Editing a minibinder against TFB5

The target was TFB5, a small subunit of the general transcription and DNA repair factor IIH. Its binding site comprised the N-terminal strand and neighbouring strands bearing both hydrophobic and acidic side chains.

Target sequence: MVNVLKGVLVECDPTVKQYLLHLDETNALGQKFVIEDLDDQHVFVTAEIKDTLMKKIDAMMEQLSYSSSDKQETK

Starting 92-residue minibinder: PLELIREFRRAMEMVLAAGEREPDSWYMVQAIYGDPYDERRRLRVQVFSRPATGDMIIKIIKGGRVSVRRYKARSDDDMIRIAMRSLMRALN

Modelled complex:
Amino acid sequence: MVNVLKGVLVECDPTVKQYLLHLDETNALGQKFVIEDLDDQHVFVTAEIKDTLMKKIDAMMEQLSYSSSDKQETK
Amino acid sequence: PLELIREFRRAMEMVLAAGEREPDSWYMVQAIYGDPYDERRRLRVQVFSRPATGDMIIKIIKGGRVSVRRYKARSDDDMIRIAMRSLMRALN
Repeated sequence: MVNVLKGVLVECDPTVKQYLLHLDETNALGQKFVIEDLDDQHVFVTAEIKDTLMKKIDAMMEQLSYSSSDKQETK
Repeated sequence: PLELIREFRRAMEMVLAAGEREPDSWYMVQAIYGDPYDERRRLRVQVFSRPATGDMIIKIIKGGRVSVRRYKARSDDDMIRIAMRSLMRALN
């Protein structure tokens, strides 16, 4: 059997990658979008989810920055 | 596996044509061969490519063993050659 899929190769930190896998596993974006998990910093996703996914990653990265730098003395 | 090999080559040719129209896109071509009920007796060859740049990643899953290798194709013909060589080696 031979399959062909168009997509996007996403390179990201392992923490971000686990977030993306969680979104896919829980169907949080309304569709499954992970085509293949390549390694701890790469995942191949469907092309149509690209813009939505980048927004989610950006939001997560900003939230992590606040948690790491802004709240160090309040933890 | 002759029909699989013909289908895989045709799929790679389709990806090259599609990549001409969409130079920023990546494509995956996957060949699956062997027992659908037993992963240890199943072969999966996955070719991830961006035809416009010649960037390639080939993931081969043979039984429980996984290999991932990166390539840079010098031309469309080179991309097909790299992909077909990897498939044939995996089928060996």

All structures and outcomes here were computed predictions, with no experimental check.

At the start, the binder's first strand paired with the target's, making backbone hydrogen bonds from binder Trp26, Met28, Gln30 and Ile32 to target Gly7, Leu5, Asn3 and Met1, respectively. Each mutant was made from, and compared with, the best design so far, called the current lead.

1. With W26F and M28N applied, predicted binding was greatly reduced. On the binder's first strand, Trp26 had rested against target Leu9 and Phe44, and Met28 against target Leu5, Ile35 and Phe44. The mutant could not be placed reliably on the target. A smaller ring and a polar amide probably covered this hydrophobic patch poorly, though neither edit was tested alone.

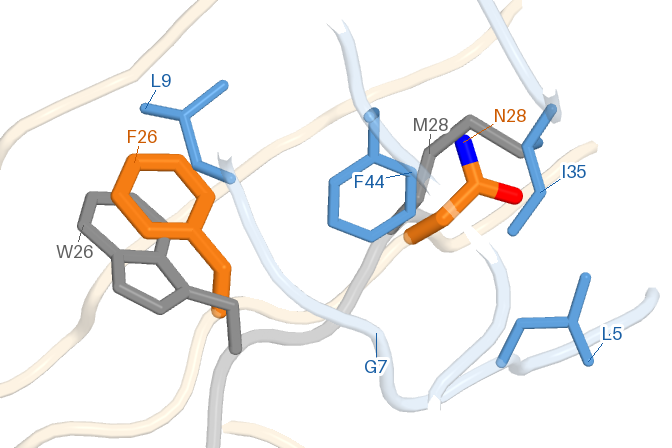
W26F and M28N near target Leu5, Gly7, Leu9, Ile35 and Phe44, with old side chains gray, new ones orange and target residues blue. Dashes in these pictures mark polar contacts in a single prediction; some don't hold up in repeat predictions, and the text doesn't count them.

2. For modelled binding, E7F with Q30H was neutral, and neither was kept. In the binder's first helix, Phe7 touched target Val2 as glutamate had. On its first strand, His30 retained the backbone bond to target Asn3 but lost the side-chain hydrogen bond, suggesting that the latter was dispensable here.

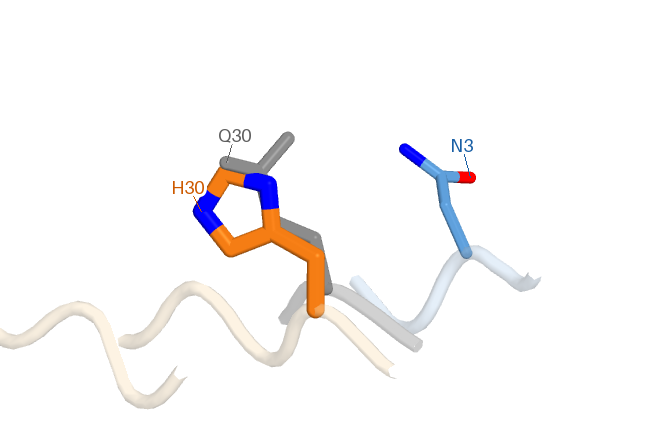
Q30H beside target Asn3.

3. The prediction placed Q30E with F48Y about level with the current lead, which stayed in place. Binder Glu30 preserved the hydrogen bonding to target Asn3. On the second strand, binder Tyr48 met target Glu36, Leu38 and Phe44 just as phenylalanine had, so its added hydroxyl apparently offered little.

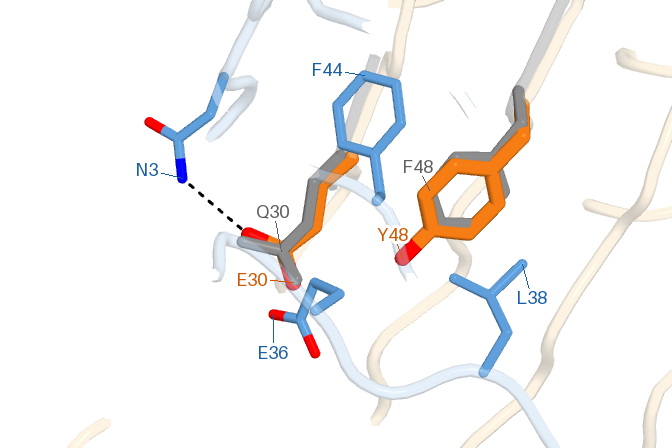
F48Y and Q30E with target Asn3, Glu36, Leu38 and Phe44.

4. With E22W and Q30F applied, binding was predicted to weaken. Binder loop residue 22 exchanged a salt bridge with target Lys6 for simple packing. Binder Phe30 lay against target Met1, Asn3 and Leu5 but could hydrogen-bond only through its backbone. Bulky rings may have suited these polar partners poorly, and the pair was discarded.

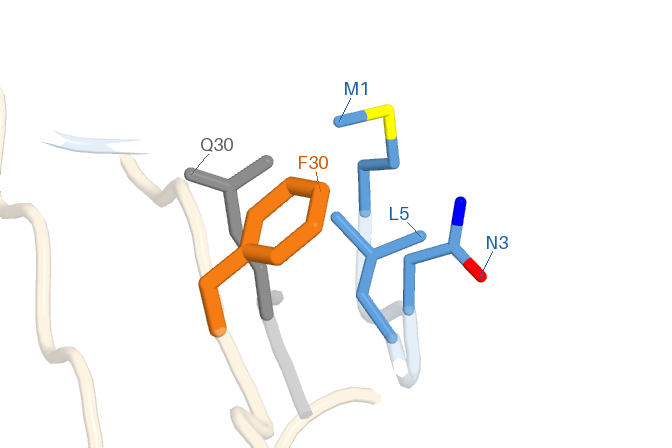
Q30F among target Met1, Asn3 and Leu5.

5. E22L with Q30K was neutral for predicted binding and was not adopted. Binder Leu22 made no lasting target contact, and binder Lys30 kept only the backbone bond to target Asn3. The same polar interactions had vanished in the previous mutant, so their loss alone seemed an unlikely explanation for that decline.

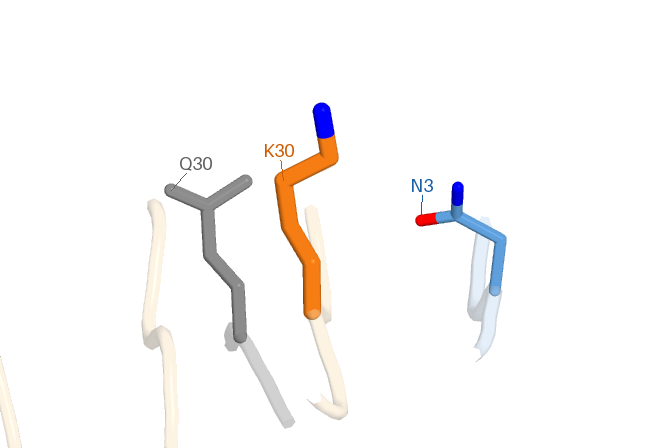
Q30K next to target Asn3.

6. Modelling put V29L with Q46R roughly level with the current lead, which remained the starting design. Binder Leu29 touched target Val4 as valine had. On the second strand, binder Arg46 replaced a hydrogen bond to target Glu36 with a salt bridge. Binder Arg44 had already paired with that glutamate, perhaps leaving little for another positive charge to add.

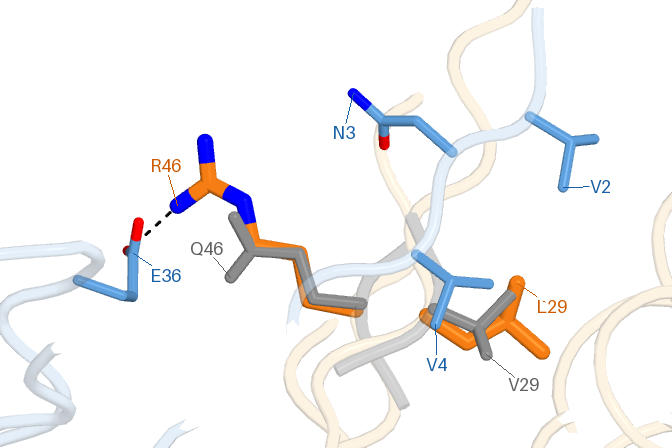
V29L and Q46R with target Val2, Asn3, Val4 and Glu36.

7. With L2E and S25I applied, predicted binding was enhanced, and this mutant became the current lead. Binder position 2, in the first helix, had no persistent target contact before or after. In the loop, binder Ile25 lay against target Lys6 as serine had, possibly offering more surface to the lysine's hydrocarbon stem. That lysine's salt bridge moved from binder Glu22 to Glu20, and binder Asp24 gained one with target Lys50. Neither edit could be credited alone.

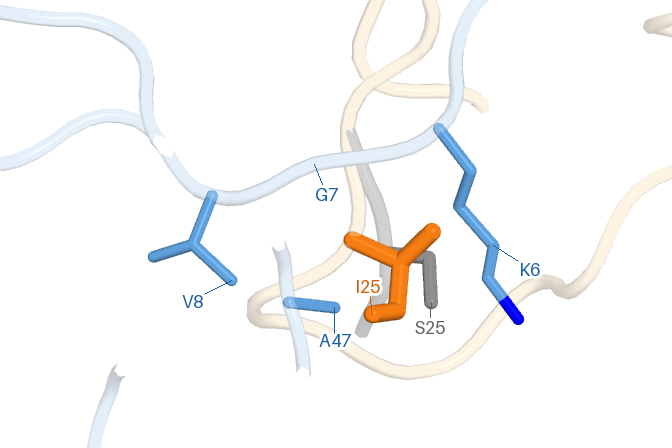
S25I near target Lys6, Gly7, Val8 and Ala47.

8. For computed binding, I25Q with F48I was beneficial, and both were carried forward. Binder Gln25 stayed against target Lys6 and added a hydrogen bond to the backbone of target Gly7, which may have anchored the loop. Binder Ile48 lost contact with target Glu36 but kept the hydrophobic Leu38 and Phe44, while binder Ile57 reached target Leu9. The salt bridges gained in the previous mutant disappeared, and binder Glu22 again paired with target Lys6.

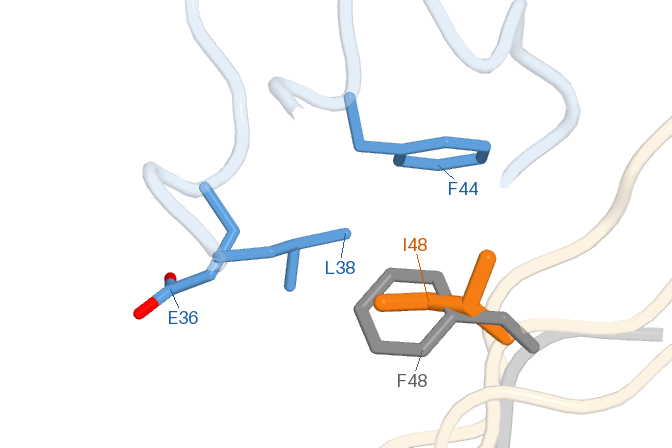
F48I with target Glu36, Leu38 and Phe44.

9. The prediction placed W26L with R44M far below the current lead. Binder Leu26 kept the backbone bond to target Gly7 and still touched Leu9 and Phe44. On the second strand, binder Met44 gave up the salt bridge to target Glu36, and binder Ile57 also lost target Leu9, Leu38 and His42. Removing the broad indole ring, the positive charge or both probably loosened this face.

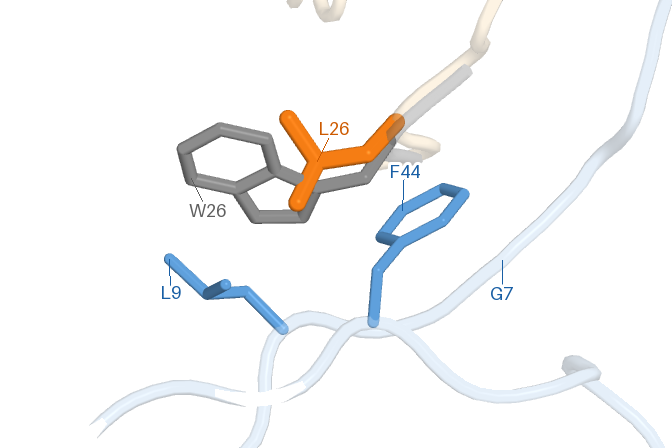
W26L beside target Gly7, Leu9 and Phe44.

10. With Q30N and Q46M applied, binding was expected to strengthen, and both edits joined the current lead. Binder Gln30 had by then retained only its backbone bond to target Asn3, and the shorter asparagine restored the side-chain bond. Binder Met46 lay against target Glu36 without glutamine's hydrogen bond. A better-fitting amide or a more hydrophobic second strand could have helped, but the two were not separated.

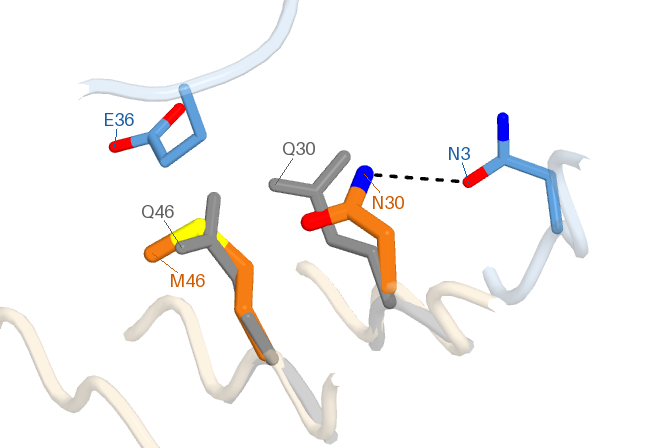
Q30N and Q46M with target Asn3 and Glu36.

11. M28K with K59Y was detrimental to modelled binding and was dropped. Binder Lys28 formed a salt bridge with target Glu36 but abandoned methionine's packing against target Leu5 and Ile35. On the third strand, binder Tyr59 hydrogen-bonded to target Asp39, replacing lysine's bonds to target Glu36 and the Asp37 backbone. The new polar contacts apparently did not repay those losses.

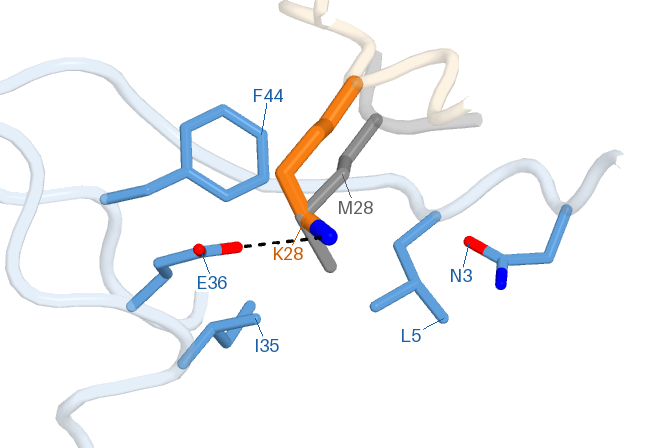
M28K among target Asn3, Leu5, Ile35, Glu36 and Phe44.

12. Computation ranked Q25I with R70T below the current lead. Binder Ile25 still touched target Lys6 but could not hydrogen-bond to the Gly7 backbone. On the fourth strand, binder Arg70 had only grazed target Glu11 and His42, and threonine made no sustained contact. Together with mutant 8, this suggested a preference for glutamine over isoleucine at position 25, although both comparisons included a second edit.

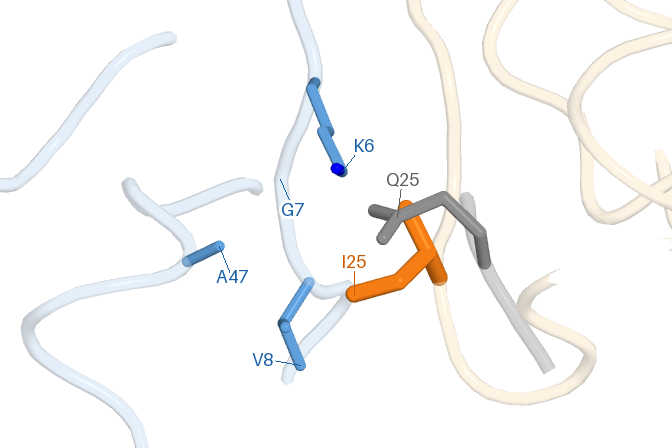
Q25I near target Lys6, Gly7, Val8 and Ala47.

13. With Y27F and A31L applied, predicted binding was maintained, and the current lead stood. On the first strand, binder Phe27 met target Lys6 as tyrosine had, implying little need for the hydroxyl. Binder Leu31 settled against target Val2, which alanine had only brushed, without evident benefit.

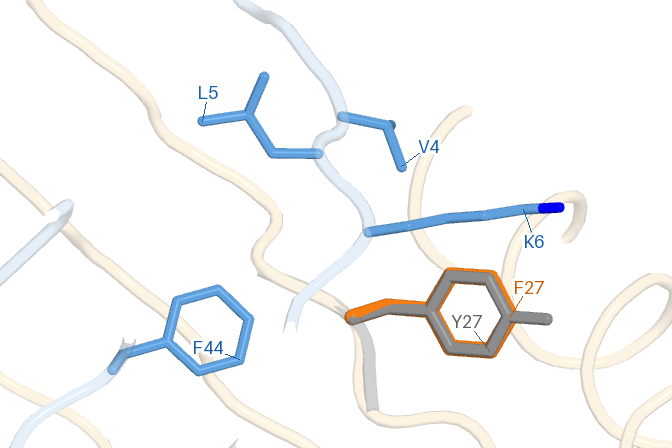
Y27F with target Val4, Leu5, Lys6 and Phe44.

14. For predicted binding, L4H with K59M was detrimental, and neither was retained. In the first helix, binder His4 largely lost leucine's contact with target Val2. Binder Met59 preserved packing against target Glu36 and Leu38, but lacked lysine's salt bridge to Glu36 and hydrogen bond to the Asp37 backbone. As in mutant 11, losing the charged amine was a plausible contributor.

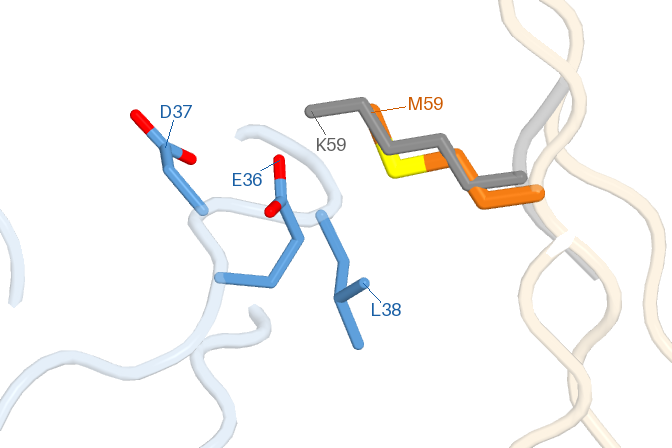
K59M beside target Glu36, Asp37 and Leu38.

15. Modelling placed A31K with I57V far below the current lead. Binder Lys31 pressed against target Met1 and Val2, while neighbouring binder residues lost hydrogen bonds: Ile32 its backbone bond to target Met1, and Asn30 its side-chain bond to target Asn3. On the third strand, binder Ile57 had covered target Leu9, Leu38 and His42, whereas the shorter valine scarcely reached the two leucines. Frayed strand pairing, thinner packing or both could have been responsible.

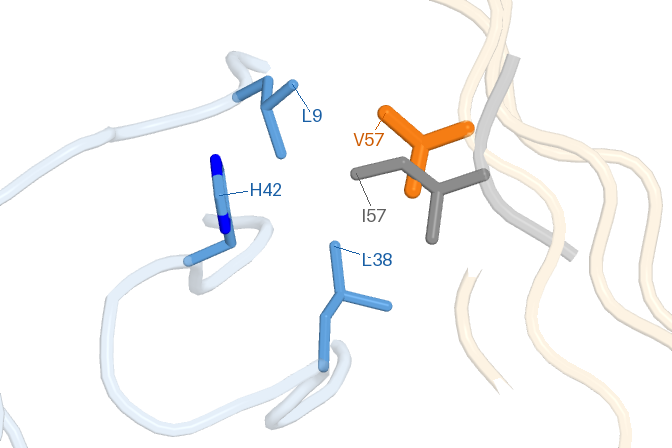
I57V with target Leu9, Leu38 and His42.

16. With R40E and D78E applied, computed binding was essentially unchanged, and the edits were left out. Binder positions 40, in a loop, and 78, in the second helix, had no stable target contact in either form, which probably explained the lack of effect.

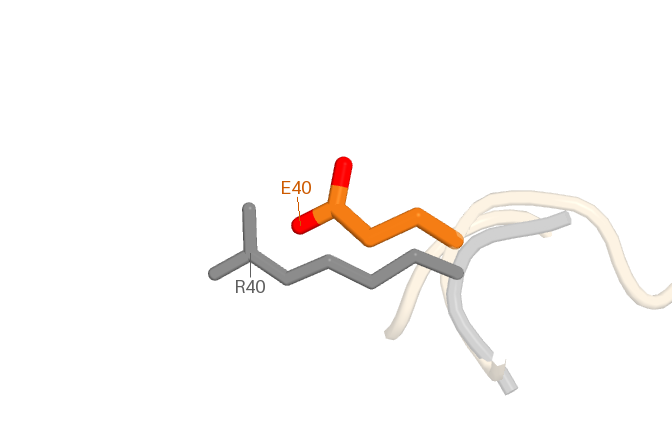
R40E, with no target residue close enough to be drawn.

The best design overall was mutant 10, which differed from the start by L2E, S25Q, Q30N, Q46M and F48I. It was predicted to bind far better than the starting design, with a confidently modelled interface.

Final sequence: PEELIREFRRAMEMVLAAGEREPDQWYMVNAIYGDPYDERRRLRVMVISRPATGDMIIKIIKGGRVSVRRYKARSDDDMIRIAMRSLMRALN

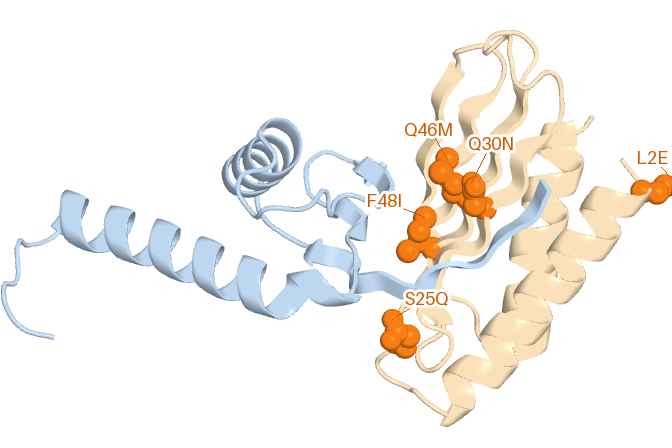
The whole final complex, with the target pale blue, the binder pale orange and side chains that differ from the start as orange spheres.

The predictions favored a binder that paired its backbone at positions 26, 28, 30 and 32 with the target's first strand and covered the adjoining hydrophobic patch of target Leu5, Leu9, Ile35, Leu38 and Phe44. On the binder, that cover came from a large aromatic at 26, methionine at 28 and isoleucines at 48 and 57. Around it, the favored design set binder Arg44, Met46 and Lys59 against target Glu36, and used the amides of binder Gln25 and Asn30 to hydrogen-bond with target Gly7 and Asn3. Because edits came in pairs, these individual preferences remained inferences.

The predictions argued against shrinking binder Trp26 or Ile57, making position 28 polar, removing the positive charge at 44 or 59, placing large hydrophobic rings at both 22 and 30, or disturbing the end of the paired strand. Extra contacts alone did not ensure better predicted binding, and the edits that fared best left both the strand pairing and the hydrophobic cover intact.